A lysine near the end of a short helix, just ahead of a strand, marks this site on a bacterial polymerase beta nucleotidyltransferase domain-containing protein. The binder is a 126-residue nanobody, numbered sequentially rather than by an antibody scheme.

Target sequence: MKLEYDKEKLNKLCAKNRISYLGVFGSQARNEADINSDIDLLVEFFETPSLLKHVGIEYEFSENLFGNRKVDLITKRSLNKYIAPYVAKDLITLYESK

Starting nanobody: EVQLVESGGGVVQPGGSLRLSCAASGFTYDGLNMYWYRQAAGIERELIASINYIGEAYYVDSVKGRFTISRDNSENTMYLQMNSLRAEDTGLYYCARTKATIIGGIIEIEGEPGYWGQGTLVTVSS

This is the structural model for those sequences.
């Protein structure tokens, strides 16, 4: 399945939410996704949001960018040893603040 | 047109070193992963190392600690520094890259490498 998104909306959402980096990994990055697959995003923030704000950002991306598909925003700091090799292997960059 | 060109292969003694290069051109989208695969005689290509756009690397166990992958995004070039080479490292080394295109705000990403070089031969022998 192709990952479809509006690049201008993605840039605006990242800027609005103080995101310094955004990448996609997992099934979307491997082109193994179907319509029910989660969208796994690696995120870095200029300033770490609260848990409630973090979840709100996931819904914002889901609703406004990815057609209500489930979005998981995973920070680099929250990667565990079982996820980190997977992320490094597949990560595709979508946004980087300059 | 996307092209990947490997170079730097050759014949070395066991314990020796080689540095492979992969020059990439013709992209319409950055941010893609790059890979080194190798193929020994009679065996399918195997992934040995990968590097993402921000420089994070992955290595299979058989090369970890001996090989170092790197990339220069400004030159669209990837490197593989191979140290402490062994006879089992002999093979044809391929540069590969994830295929992605952007058309009208749609990105298509292939889960497997979609672009391949023609390979550079590495021979480790006495």
């Amino acid at each position: 399945m192709k990952l479809e998104y509006d690049k201008e909306k993605l840039n605006k959402l990242c800027a609005k939410n103080r995101i310094s980096y955004l990448g996609v990994f997992g099934s979307q990055a491997r082109n193994e996704a179907d319509i029910n697959s989660d969208i796994d995003l690696l995120v870095e923030f200029f300033e770490t949001p609260s848990l409630l704000k973090h979840v709100g950002i996931e819904y914002e991306f889901s609703e406004n960018l990815f057609g209500n598909r489930k979005v998981d925003l995973i920070t680099k700091r929250s990667l565990n040893k079982y996820i980190a090799p997977y992320v490094a292997k597949d990560l595709i960059t979508l946004y980087e603040s300059k | 047109e996307v092209q990947l060109v490997e170079s730097g292969g050759g014949v070395v003694q066991p314990g020796g070193s080689l540095r492979l290069s992969c020059a990439a051109s013709g992209f319409t989208y950055d941010g893609l992963n790059m890979y080194w695969y190798r193929q020994a005689a009679g065996i399918e290509r195997e992934l040995i190392a990968s590097i993402n756009y921000i420089g994070e690397a992955y290595y299979v166990d058989s090369v970890k600690g001996r090989f170092t992958i790197s990339r220069d995004n400004s030159e669209n070039t990837m490197y593989l520094q191979m140290n402490s080479l062994r006879a089992e490292d002999t093979g044809l080394y391929y540069c590969a890259r994830t295929k992605a295109t952007i058309i009208g705000g749609i990105i298509e990403i292939e889960g497997e490498p979609g672009y391949w070089g023609q390979g550079t031969l590495v021979t480790v022998s006495s």

All structures and binding effects here are computed, not measured, and may be mistaken. Each variant is made from the best design so far, and its changes carry forward only if it ranks higher.

N33V replaces an amide in CDR1 with a small branched hydrocarbon. The starting design cannot be placed reliably on the target, so N33 has no assignable partners. For this variant, predicted affinity falls relative to the start. Its placement is also uncertain, and no contact explains the loss.

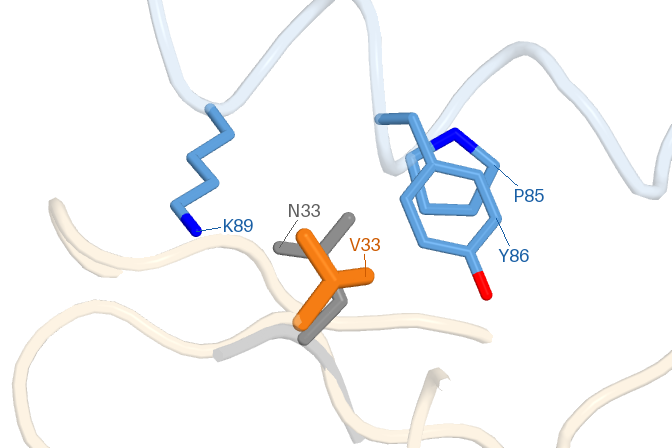
N33V near target P85, Y86 and K89, with the old binder laid onto the new pose, the old side chain gray, the new one orange and target residues blue. Each close-up shows one of several predicted models, with close polar atoms joined by dashes; the text follows the consensus of the predictions, so the two can differ.

E110D shortens an acidic CDR3 side chain whose contacts are unknown. In this variant, modelled recognition of the target is poorer than in the starting design. The charge is conserved, so reach may matter, but there is no dependable structure to confirm it.

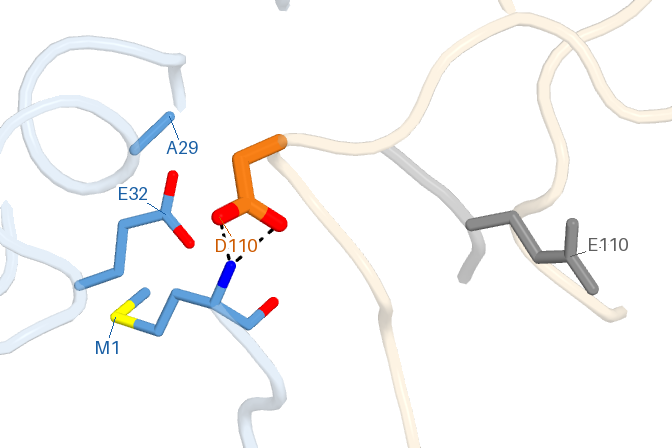
E110D near target M1, A29 and E32, with the old binder laid onto the new pose.

S50T adds a methyl group to a CDR2 serine with no established partner. When it is introduced, predicted binding is weakened. The complex remains ill defined, though a branched side chain may be awkward here.

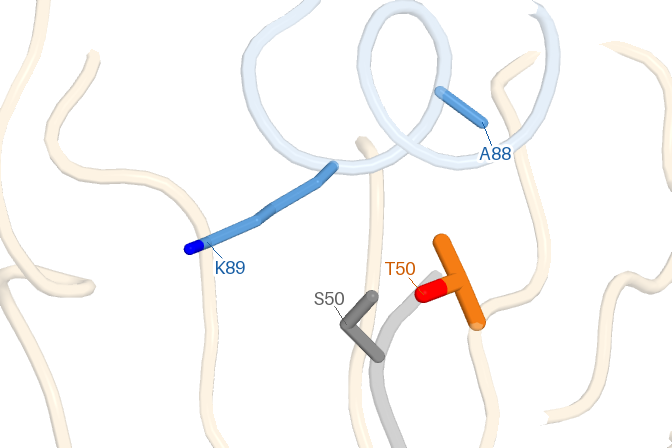
S50T beside target A88 and K89.

Y29A removes an aromatic ring from CDR1, again without known contacts. The resulting binder is a weaker predicted hit than the start. With neither design settled on the target, the loss cannot be traced to an interaction.

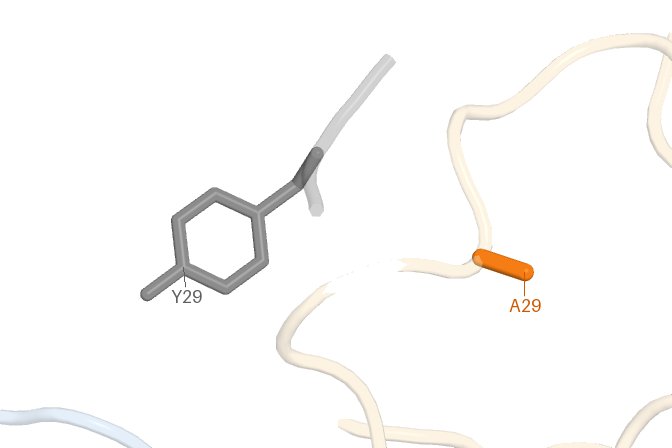
Y29A, with the old binder laid onto the new pose and no target residue close enough to draw.

A57I enlarges a CDR2 alanine whose position against the target is unclear. The change compromises computed affinity. The added hydrophobic bulk brings no definite binding mode, and the cause stays open.

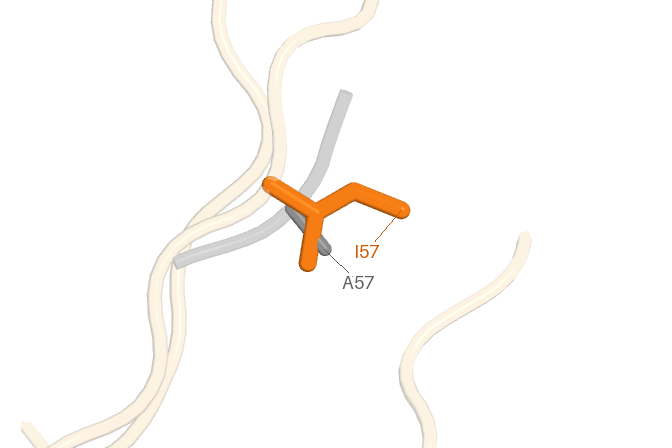
A57I, with the old binder overlaid on the new pose and no target residue in range.

I107L moves the branch point of a CDR3 side chain with no assigned contacts. Expected affinity drops relative to the best design so far. The pose is still unreliable, but since the two residues are isomers, shape is a likelier cause than size.

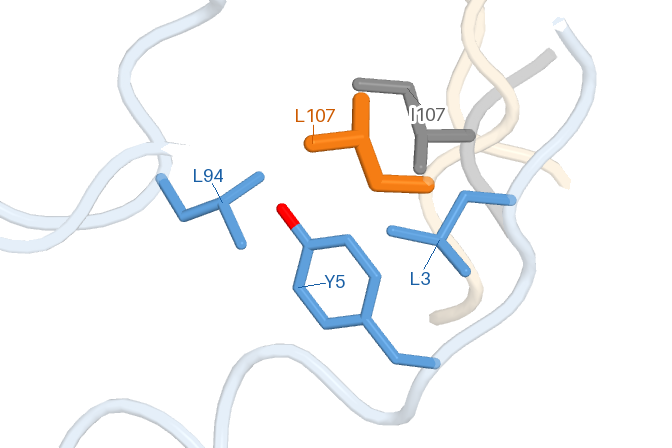
I107L with target L3, Y5 and L94.

N33E puts a negative charge in place of the CDR1 asparagine, whose partners are undetermined. Predicted recognition is poorer than in the starting design. As with valine at this position, no trustworthy contacts show why.

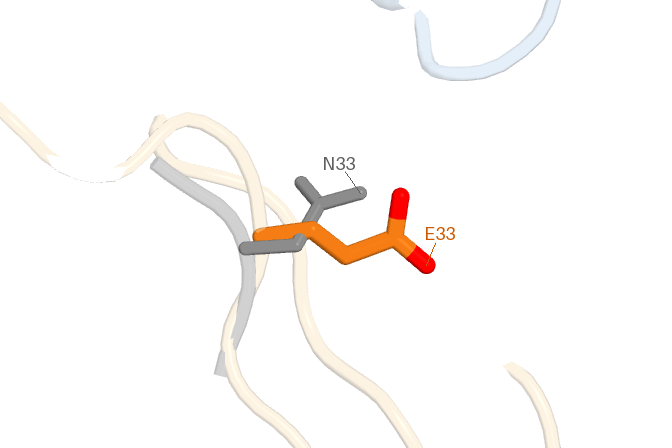
N33E, with the old binder laid onto the new pose and no target residue nearby.

G31H and N33Y together place rings at two CDR1 positions without defined contacts. With both introduced, modelled binding is weakened. The placement remains doubtful, and the effects of the two changes cannot be separated.

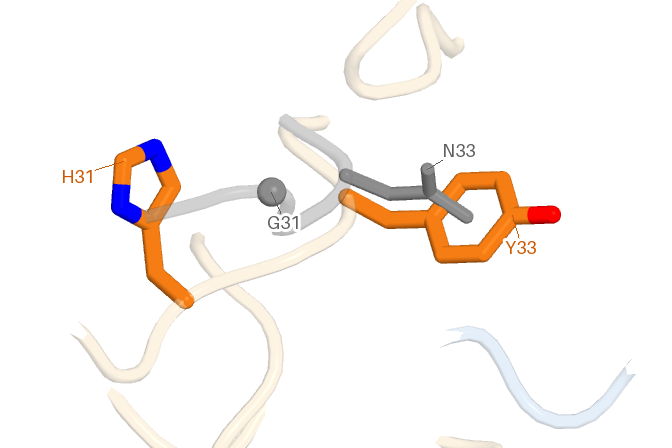
G31H and N33Y, with the old binder overlaid on the new pose and no target residue in range.

T98N exchanges a threonine at the base of CDR3, with no known target partner, for asparagine. This binder is a far stronger predicted hit than the start and becomes the best design so far. It takes up a well-defined position, although N98 itself only grazes target I92. So light a contact hardly explains the gain. More plausibly, removing a beta-branched side chain lets CDR3 adopt a shape that fits the target.

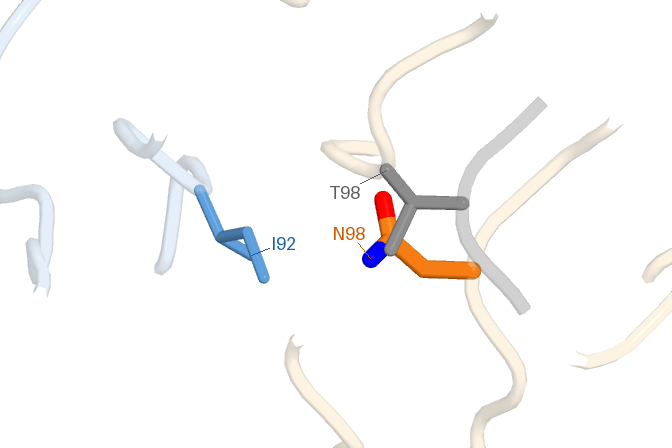
T98N beside target I92.

I107M, made with N98 in place, alters a CDR3 residue that pairs backbone to backbone with target Y5 and rests against Y5 and K7. The change compromises predicted affinity. Methionine keeps those contacts and binder I102 now reaches target K7, but hydrogen bonds are lost from binder Y29 to target Y5 and from binder N52 to the target A88 backbone. Given the leucine result too, isoleucine's beta branch may help hold this segment in an extended, strand-like shape.

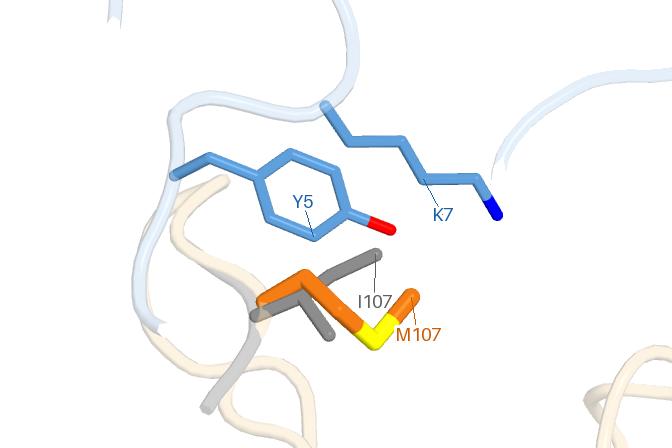
I107M against target Y5 and K7.

N52I replaces the CDR2 amide that hydrogen bonds to the backbone of target A88. For this variant, computed affinity falls steeply, and the nanobody no longer has a reliable position. Isoleucine's side chain cannot make that bond, which probably removes an anchor on the target helix.

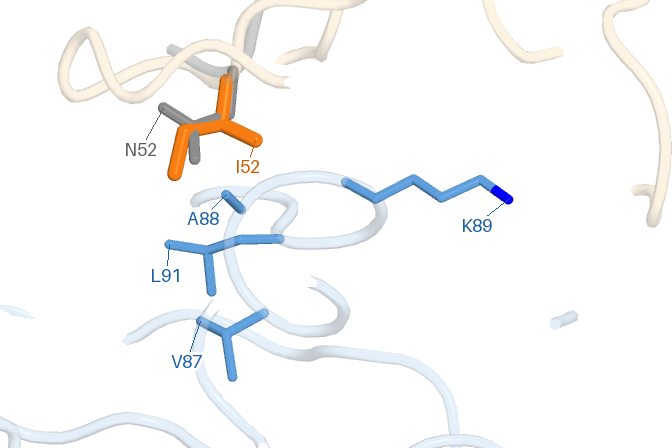
N52I laid onto the earlier design's pose, with target V87, A88, K89 and L91.

G105A adds a methyl group to a CDR3 glycine whose backbone bonds to that of target K7. Modelled recognition is far poorer than in the best design so far, and no clear pose remains. Glycine allows backbone angles that are costly for alanine, and the loop may need them to turn here.

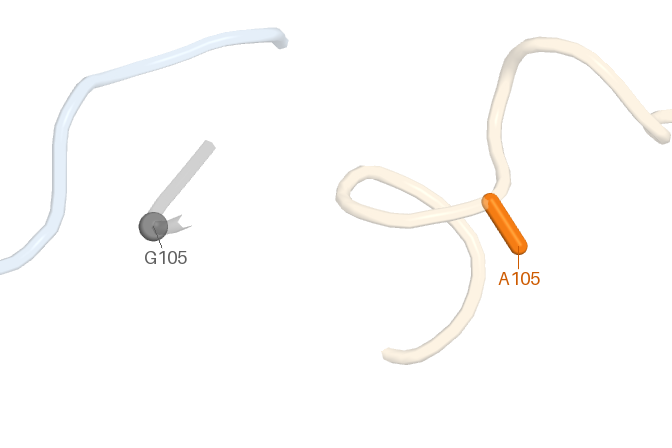
G105A laid onto the earlier design's pose, with no target residue close enough to draw.

Y58N trades a CDR2 ring that lies against target K89 for a short amide. When it is introduced, predicted binding is greatly weakened and the placement becomes uncertain. The ring likely offers a broad surface to the lysine's hydrocarbon stem, which asparagine cannot match.

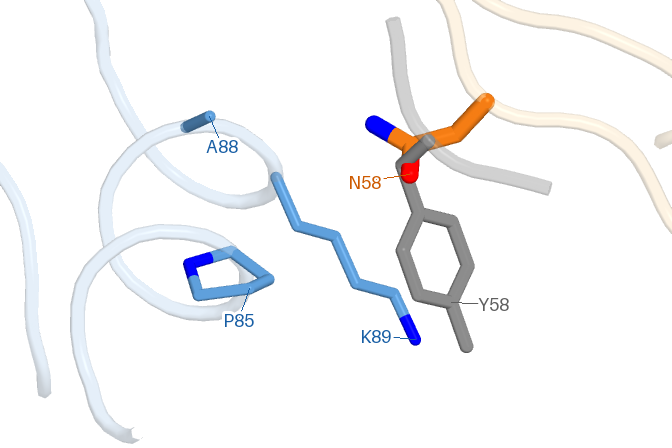
Y58N near target P85, A88 and K89.

G111L gives a side chain to a CDR3 glycine that pairs with the backbone of target M1. This binder is a stronger predicted hit than the best design so far, and L111 carries forward. The backbone bond persists, binder N33 and S50 gain hydrogen bonds to the target K89 backbone, and N98 settles against target I92, while binder I109 loses touch with target Y5. Leucine may stiffen the loop and cover nonpolar surface near the target's N-terminus, adjusting how the whole nanobody sits.

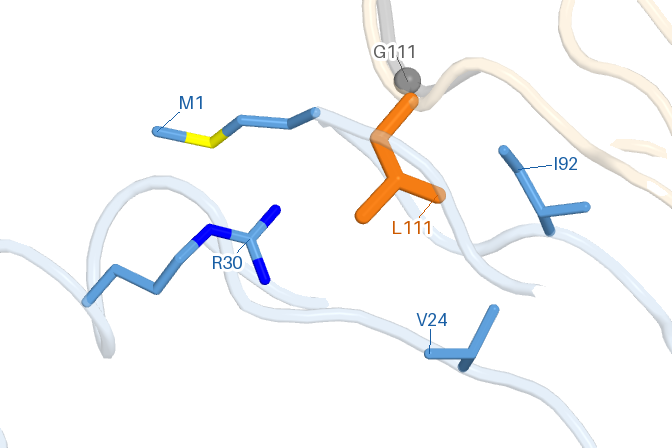
G111L with target M1, V24, R30 and I92.

N98V makes the CDR3 residue resting on target I92 hydrophobic. The change severely compromises expected affinity. Valine still touches I92, but binder N52 loses its bond to the target A88 backbone. Valine and threonine share a beta branch and both rank far below asparagine, suggesting that loop geometry matters more here than matching a nonpolar neighbour.

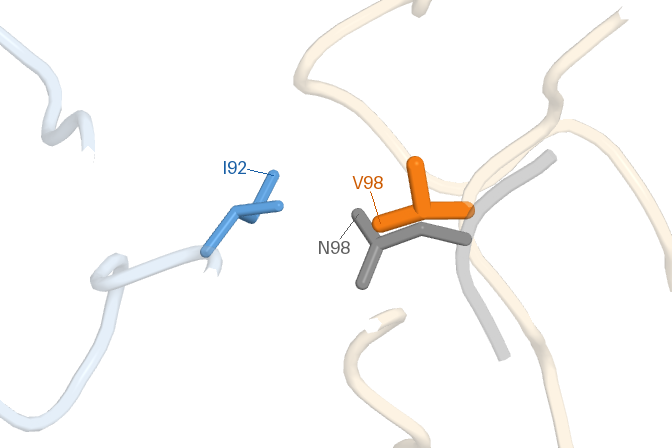
N98V beside target I92.

Y29M replaces the CDR1 tyrosine that hydrogen bonds to target Y5 and to the backbone of target T93. Predicted affinity falls sharply, and the complex loses its definition. Tyrosine appears to bridge two target strands with a hydroxyl held on a rigid ring, something neither methionine nor the earlier alanine can supply.

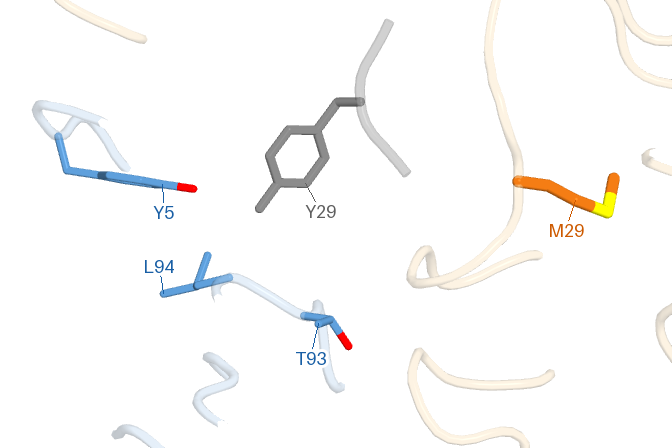
Y29M laid onto the earlier design's pose, with target Y5, T93 and L94.

S50I swaps the CDR2 serine, now bonded to the backbone of target K89, for a larger nonpolar residue. Computed recognition is poorer than in the best design so far. Isoleucine leans on K89 without the hydrogen bond. Binder N33 also loses its bond to that backbone, and binder N52 and N98 stop packing against target L91 and I92, respectively. Taken with S50T, this suggests a tight space that suits a small, unbranched polar residue.

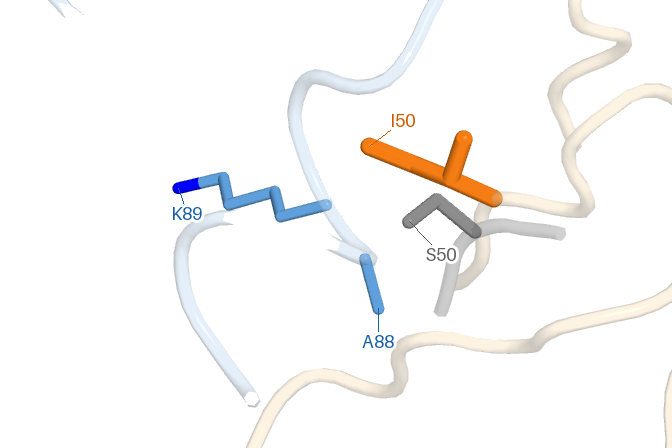
S50I beside target A88 and K89.

N33V and E108T change CDR1 and CDR3 together. N33 hydrogen bonds to the backbones of target K89 and L91, while E108 touches target K2 and sits near the like charge of target E4. With both introduced, predicted binding is improved, and the pair is kept. V33 nestles against target D90, L91 and I92, and T108 hydrogen bonds to target E4. Binder Y35 also gains a bond to target D90, and binder Y58 reaches target P85. Relief of charge repulsion and new nonpolar packing may both contribute. N33V alone ranks lower in the starting background and E108T is never tried alone, so neither can take the credit.

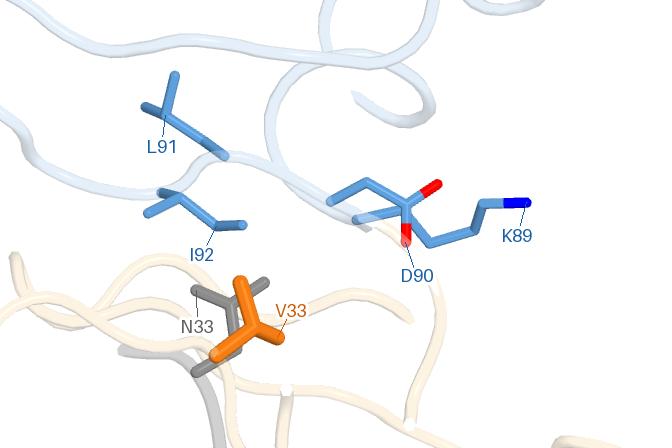
N33V with target K89, D90, L91 and I92.

The best design overall carries N33V, T98N, E108T and G111L. It ranks far above the start and has a confidently predicted interface.

Final nanobody: EVQLVESGGGVVQPGGSLRLSCAASGFTYDGLVMYWYRQAAGIERELIASINYIGEAYYVDSVKGRFTISRDNSENTMYLQMNSLRAEDTGLYYCARNKATIIGGIITIELEPGYWGQGTLVTVSS

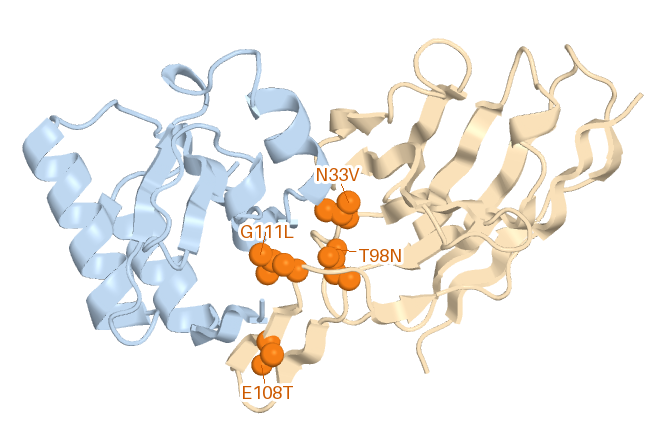
The final complex, with the target pale blue, the binder pale orange and the side chains that differ from the start as orange spheres.

The predictions favor a binder that holds two parts of this target. Along the target's N-terminal strand, CDR3 residues G105, I107, I109 and L111 pair with the backbones of target K7, Y5, L3 and M1, respectively. This loop does best with glycine at 105, isoleucine at 107 and leucine at 111, where the final model shows packing against target M1 and V24. Asparagine is strongly preferred at its base, position 98.

Around the target helix and the strand after it, the models favor short polar side chains at binder 50 and 52, bonding to the backbones of target K89 and A88. They also favor tyrosine at 58 against target K89, and tyrosine at 29 bridging target Y5 and T93. Valine at 33 and a neutral threonine at 108, facing target E4, are supported only as a pair. The changes to avoid are beta-branched residues at 50 or 98, a hydrophobic replacement at 52, a side chain at 105, leucine or methionine at 107, and loss of either tyrosine.